Interviewer: One tryptophan on this target, an ANR family transcriptional regulator from Pasteurellaceae, is surrounded by side chains from a 79-residue minibinder.

The target sequence is: MCKGRKMEMNYKELSGLAREVERAGDLSYAASVWHKAAGKAKKEANKQWAVRRAAFCERWCGRIEKEKNNDGAVVTTR

The starting binder is: MEEILREMVRDKEVVLLSPAGVSPEVRNAAERSIRRLRRALREIEGAGLSSAEALERLLRVIVRLMDKVQERLEREIGQ

Co-folded model of the target and the binder:
Amino acid sequence: MCKGRKMEMNYKELSGLAREVERAGDLSYAASVWHKAAGKAKKEANKQWAVRRAAFCERWCGRIEKEKNNDGAVVTTR
Amino acid sequence: MEEILREMVRDKEVVLLSPAGVSPEVRNAAERSIRRLRRALREIEGAGLSSAEALERLLRVIVRLMDKVQERLEREIGQ
Repeated sequence: MCKGRKMEMNYKELSGLAREVERAGDLSYAASVWHKAAGKAKKEANKQWAVRRAAFCERWCGRIEKEKNNDGAVVTTR
Repeated sequence: MEEILREMVRDKEVVLLSPAGVSPEVRNAAERSIRRLRRALREIEGAGLSSAEALERLLRVIVRLMDKVQERLEREIGQ
């Protein structure tokens, strides 16, 4: 379906999409888009920026969900 | 709860500072964002929120600050 455009999305387009997905709260998907953006970055600083944003999304997407469950349980406190 | 919030802030400070060497403008934006992030952390810690509410509120602040630094980075170096 999208094969004719497989090489056309650039860093700006991918990072823009990643930002939109992040704002929507889907950190798992945002991380995958940030990794694609890193692959398209021409400047090293943009590549490192995208890699670090992806890592943050990956690290925290599961942590936030776990805290929601803990708040609902309230069966143990420390 | 305060430990997990501080961990999130620490992770973000590393990310915010990563492009600081690009230009004085990017460095200034990163440092300003870190000050705002630390202020937000103090406010959230004092607000009596649950851990989930605090993390969600902090994440909203973080996303906004990251966007501001990214926009300045793009202005300085393009893609």

How does the site look?

Designer: That tryptophan is the target's W49. The binder's first and third helices cover it, along with target F56 and W60, amid several arginines. Every structure and outcome here is a computed prediction, with no measurement behind it.

Interviewer: Does a variant with E7->K and Q70->K bind more tightly or more loosely than the starting design?

Designer: More loosely, by prediction. In the binder's first helix, K7 still touches target W60 but loses the glutamate's salt bridges to R59 and R63. In the third, K70 keeps a hydrogen bond to target S15 and loses those to W49 and R53. Positive charge near arginines may be unwelcome, though neither edit can be blamed alone. The start remains the current lead.

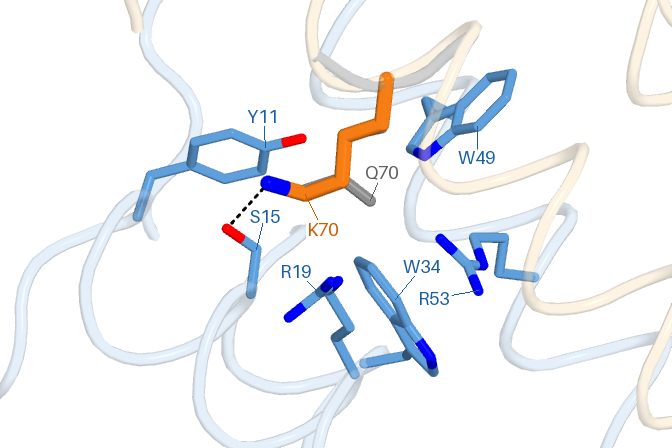
Q70->K is shown with the old side chain in gray, the new in orange, and target residues, including S15, W49 and R53, in blue. Each close-up shows one of several predicted models, with close polar atoms joined by dashes; the text counts only contacts that most of the models share.

Interviewer: Would L73->W compromise the binder's hold?

Designer: Unlikely; the predicted hold stays about the same. This third-helix leucine rests against target W49, and tryptophan also reaches A45 and N46. Binder Q70, I77 and Q79 each give up a contact, which may offset the added surface. Leucine stays.

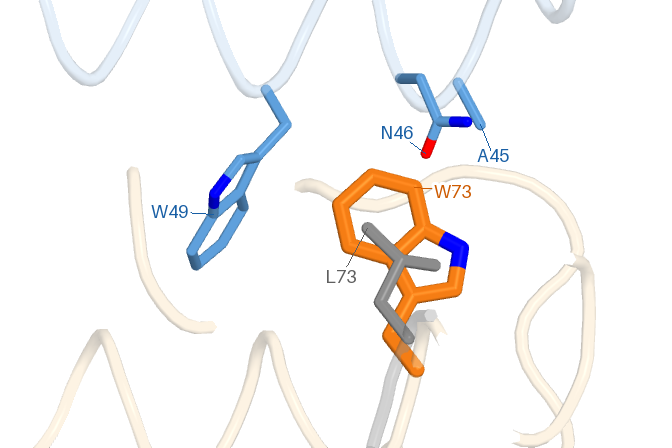
L73->W is shown beside target A45, N46 and W49.

Interviewer: In which direction does E74->Y shift affinity?

Designer: Neither; computed affinity is essentially unchanged. Binder E74, in the third helix, only grazes target Y11 and S15, while tyrosine lies against the target's K12. Contact with a flexible lysine may be worth little, and the edit is left out.

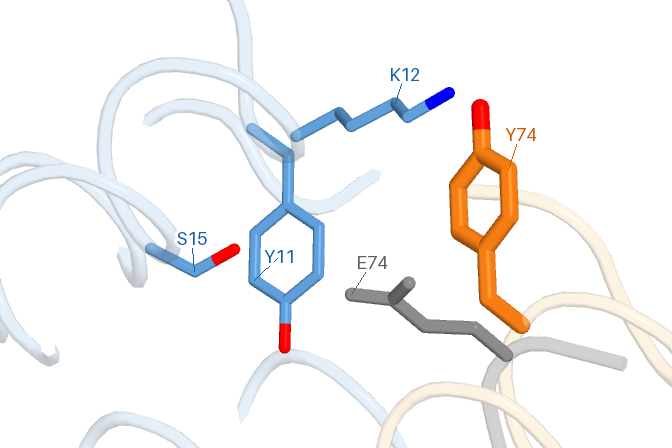
E74->Y appears with target Y11, K12 and S15.

Interviewer: Is M8->F with S50->R an improvement?

Designer: No, modelled binding is neither better nor worse, so neither is kept. In the first helix, F8 retains methionine's contacts with target F56 and W60 but loses I64, and binder L59 slips off F56. In the loop, R50 rests against target D71 where serine made a hydrogen bond. The pair seems merely to rearrange the packing.

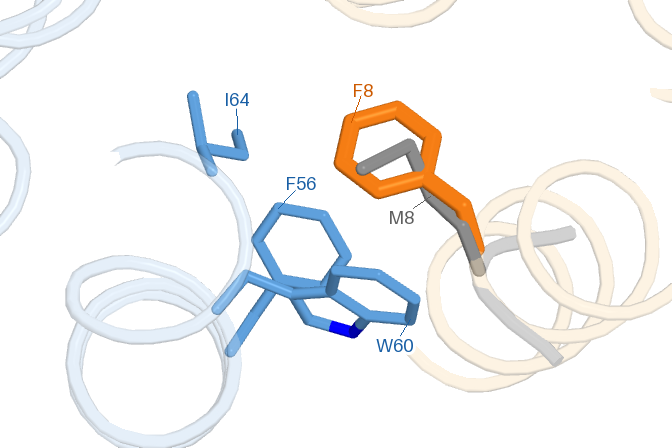
M8->F is drawn with target F56, W60 and I64.

Interviewer: With S50->D, would the complex be more or less stable?

Designer: About equally stable in the model. The loop's hydrogen bond to target D71 gives way to two neighbouring negative charges, while binder S51 gains a hydrogen bond to target E67, perhaps compensating. S50 stays.

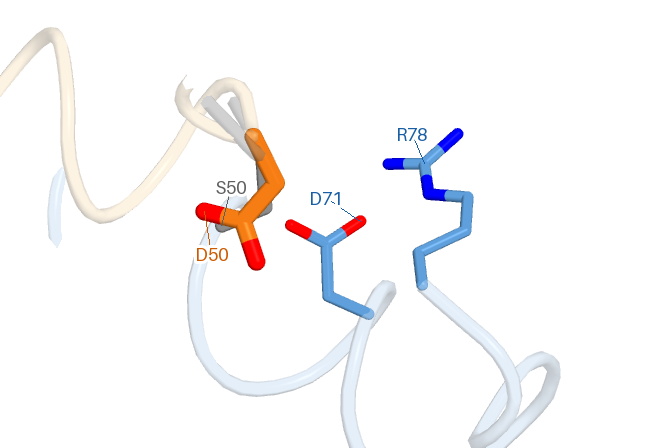
S50->D is shown with target D71 and R78.

Interviewer: How does E71->Q change affinity?

Designer: It is expected to leave it unchanged. The third-helix glutamate forms a salt bridge with target R19, and glutamine finds no lasting partner. That bridge apparently contributes little, as is common when water competes for the charges. The current lead stands.

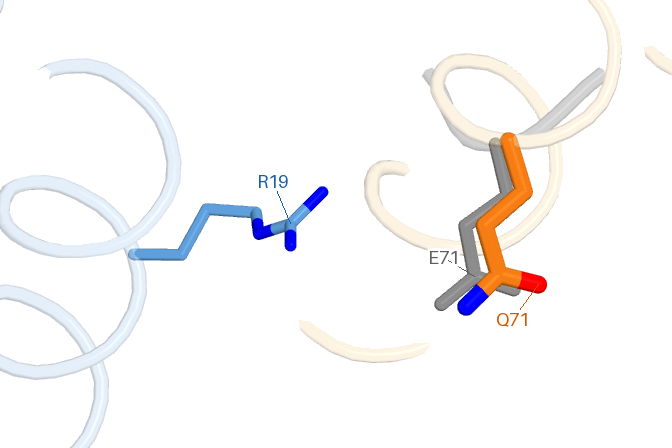
E71->Q appears with target R19.

Interviewer: Does the E7->P variant bind more tightly or more loosely?

Designer: More tightly, the prediction says, and it becomes the current lead. Proline gives up the salt bridges to target R59 and R63 and makes no steady contact, even with W60. Binder M8 now reaches target R63 and binder E56 reaches I64, while binder D67 loses its bridge to R19. These contacts don't readily explain the gain; proline's rigid backbone may adjust how the first helix sits.

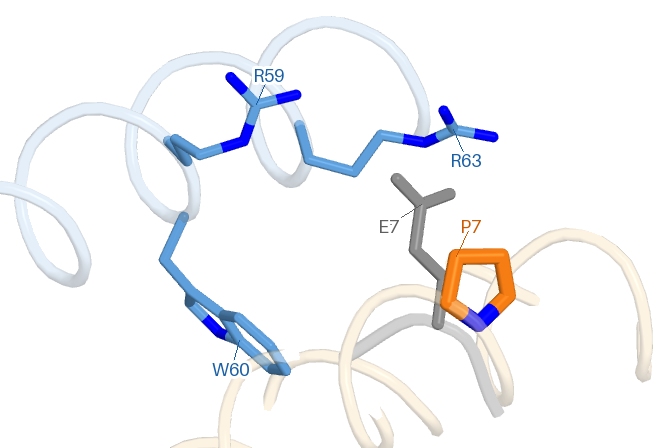
E7->P is drawn with target R59, W60 and R63.

Interviewer: Would L58->V together with G78->N compromise the hold?

Designer: Yes, the predicted hold weakens, and both are dropped. In the third helix, valine touches target W60 as leucine does. In the tail, N78 loses glycine's backbone hydrogen bond to target N46, and binder Q79 loses its backbone bonds to K42 and K43. Glycine may allow a shape the tail needs, but the shorter valine could also contribute.

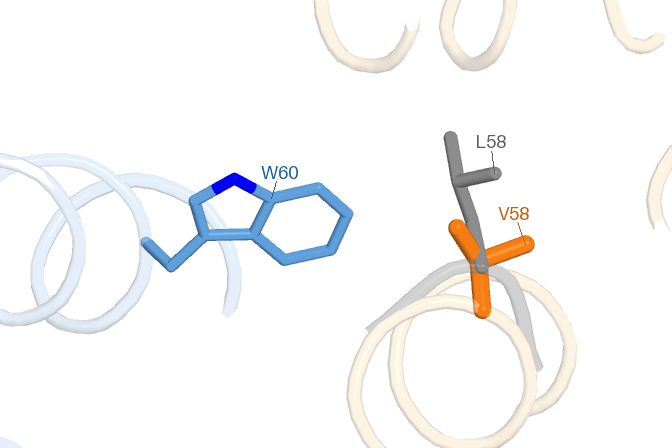
L58->V is shown beside target W60.

Interviewer: Which way does S18->Q move affinity?

Designer: Neither way, as computed. The first-helix serine touches target R52, whereas glutamine settles on nothing, and binder L55 picks up target R63. The serine's contact looks dispensable, but there is no gain to carry forward.

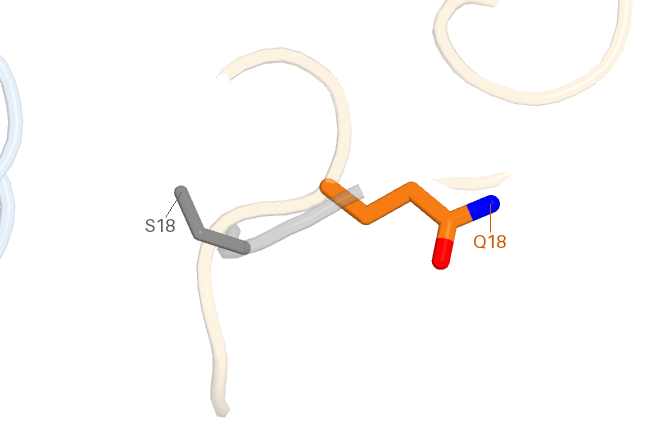
S18->Q is shown with the old binder laid onto the new pose and no target residue near enough to draw.

Interviewer: Does M8->L with Q70->W improve binding?

Designer: No, it is a predicted regression, so both are set aside. L8 keeps target W60 but loses R63. W70 lies against target S15, R19 and W49, without glutamine's hydrogen bonds or its contact with W34. The large ring may fit poorly there, although this pair cannot separate the two effects.

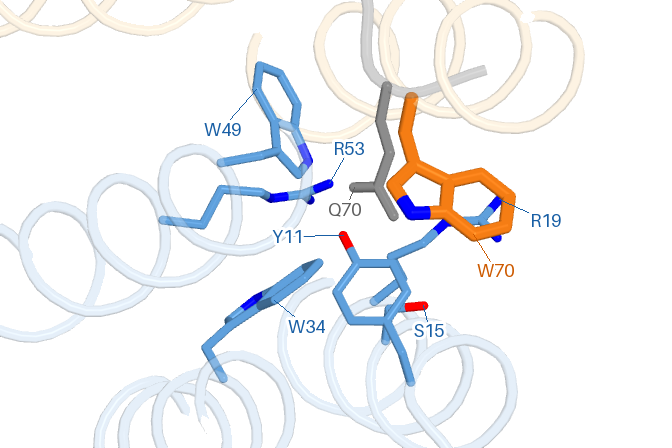
Q70->W appears among target residues including S15, R19, W34 and W49.

Interviewer: If S51->E and V63->L go in, is the complex more or less stable?

Designer: More stable in the model, and both join P7 in the current lead. They sit in the third helix. V63 touches target F56, and the longer leucine also reaches E22. Position 51 goes from skimming target E67 and D71 to placing a negative charge near E67, and contacts with target K68 and I64 are lost. Fuller packing by leucine is a plausible reason, but neither edit is seen alone.

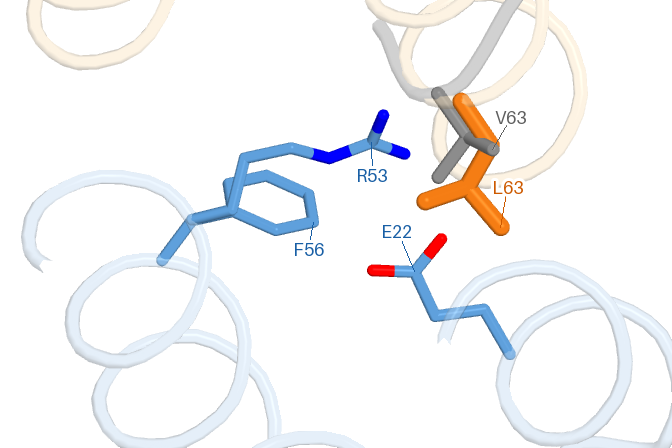
V63->L is drawn with target E22, R53 and F56.

Interviewer: What does I77->Y do to affinity?

Designer: Predicted affinity stays level. At the end of the third helix, tyrosine keeps target K43 and trades N46 for A45, while binder S18 and P19 lose their contacts with R52 and W49. Extra bulk seems to buy nothing here, so I77 remains.

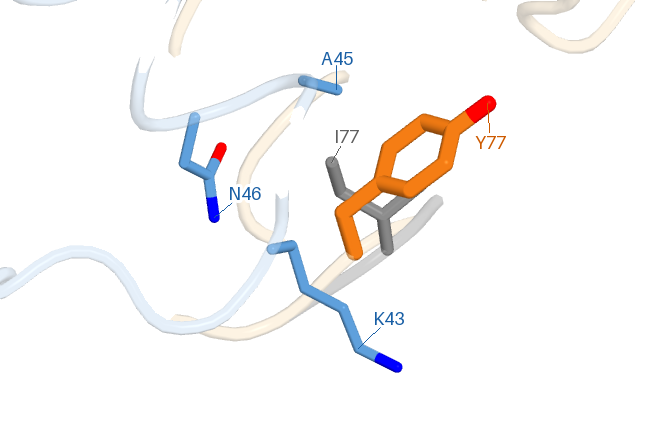
I77->Y is shown with target K43, A45 and N46.

Interviewer: Does K12->A in the binder make binding tighter or looser?

Designer: Tighter, by prediction, and this variant becomes the current lead. The first-helix lysine lies against target F56, which alanine hardly reaches. Binder M8 and D11 now meet F56, and P7 meets target W60, although binder L58 and L59 leave W60. Removing a long, charged side chain may let the first helix settle onto the aromatic patch.

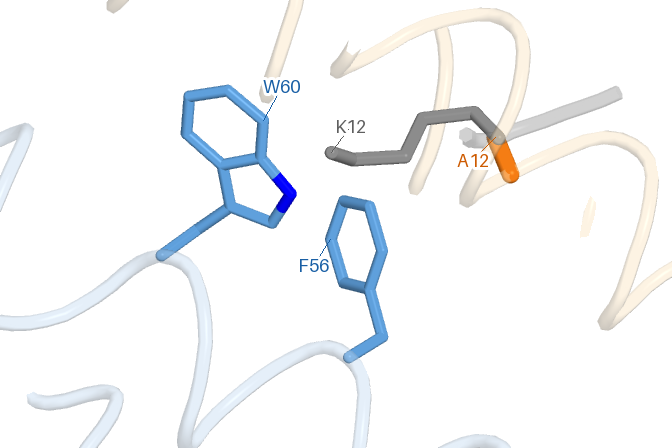
Binder K12->A appears with target F56 and W60.

Interviewer: Would A52->F and E56->W weaken the hold?

Designer: Unlikely; the modelled hold is much the same. Early in the third helix, F52 adds target K68 and D71 to alanine's contact with E67. W56 rests on target G25 and I64, where glutamate only brushes I64 and K68. Binder L59 loses target F56, possibly cancelling any benefit. Neither is kept.

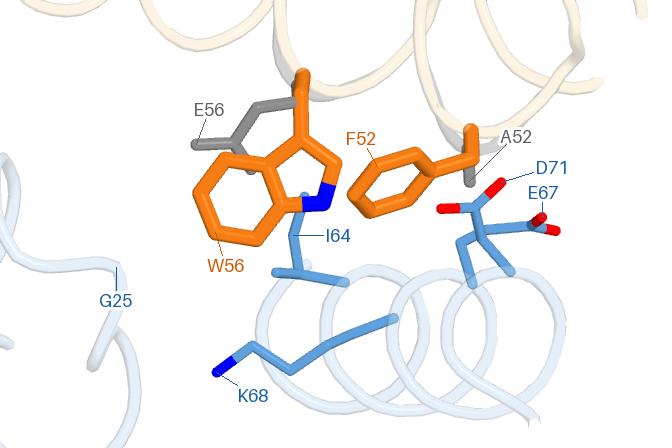
A52->F and E56->W are drawn with target G25, I64, E67, K68 and D71.

Interviewer: Predict the direction for S18->W.

Designer: Neither up nor down; expected affinity is unchanged. Tryptophan extends serine's contact with target R52 to A45 and W49. With serine, glutamine and tryptophan each making little difference, this position looks tolerant. S18 stays.

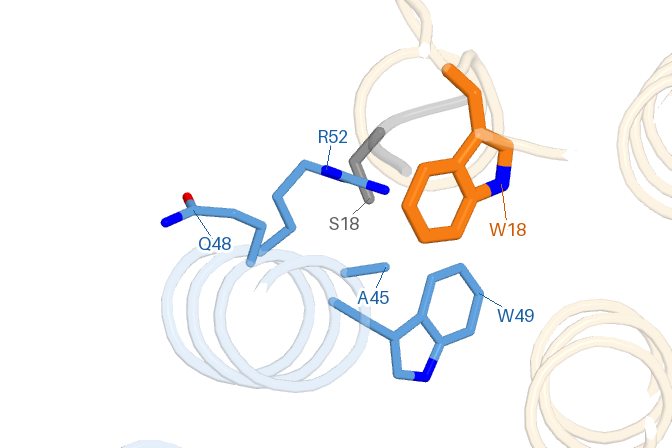
S18->W is shown with target A45, Q48, W49 and R52.

Interviewer: Is M8->I an improvement?

Designer: No, computed binding is neither better nor worse. Isoleucine covers target F56 and W60 just as methionine does, suggesting that either hydrophobic shape serves these rings. M8 remains.

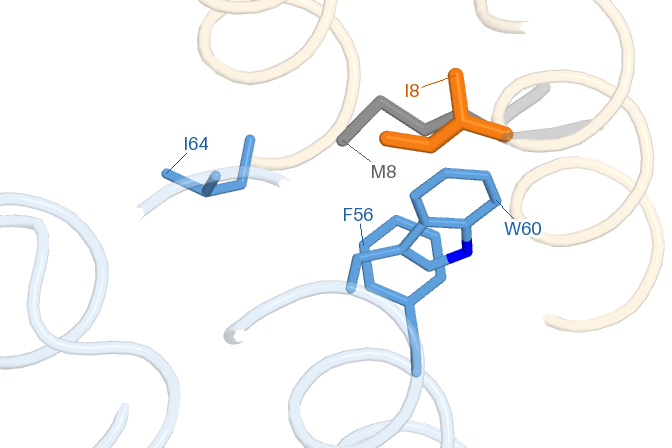
M8->I appears with target F56, W60 and I64.

Interviewer: Would Q70->L make the complex more or less stable?

Designer: About equally stable, by prediction, so Q70 stays. Leucine loses the hydrogen bonds to target S15, W49 and R53 and the contact with W34, and sits against R19 and W49. Those bonds therefore seem replaceable. If position 70 contributes to the earlier setbacks, charge or bulk is the likelier cause.

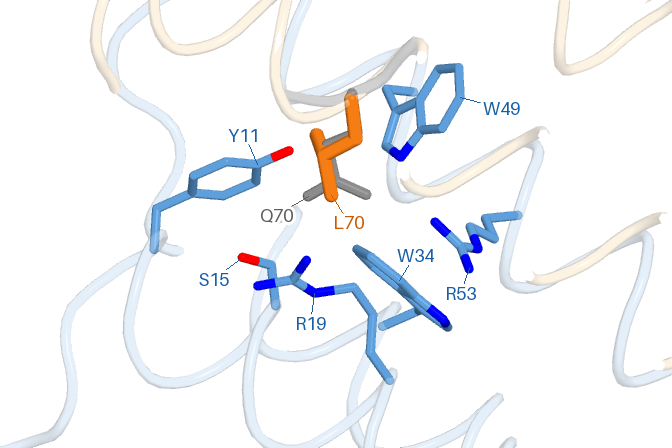
Q70->L is drawn among target residues including S15, R19, W49 and R53.

Interviewer: Which design ranks highest overall?

Designer: The one carrying E7->P, K12->A, S51->E and V63->L, whose predicted binding is far better than the start's.

Its sequence is: MEEILRPMVRDAEVVLLSPAGVSPEVRNAAERSIRRLRRALREIEGAGLSEAEALERLLRVILRLMDKVQERLEREIGQ

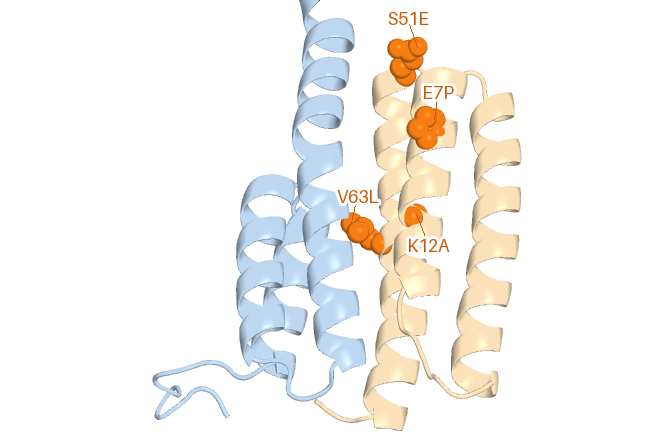
The whole final complex shows the target in pale blue, the binder in pale orange, and side chains that differ from the start as orange spheres.

Interviewer: What does this target want from a binder?

Designer: The predictions favor mostly hydrophobic cover for its aromatic rings. Binder V15, P19, M66, V69 and L73 surround target W49, while binder P7, M8, L59 and I62 cover the F56 and W60 patch. Acidic residues complement the bordering arginines: binder D11 pairs with target R59, and binder D67 with R23 and R53. The binder's tail lays its backbone against target K42, K43 and N46.

Within the binder, they favor proline at 7, a small alanine at 12, and leucine at 63 together with glutamate at 51. Position 8 accepts methionine or isoleucine, and 70 accepts glutamine or leucine, both neutral and medium-sized.

They caution against lysine at 7, lysine or tryptophan at 70, and altering L58 and G78, though all of that evidence comes from paired edits. Larger aromatics at 18, 52, 56, 73, 74 and 77 bring no predicted gain, so a close fit over the target's own rings appears to matter more than added bulk around them.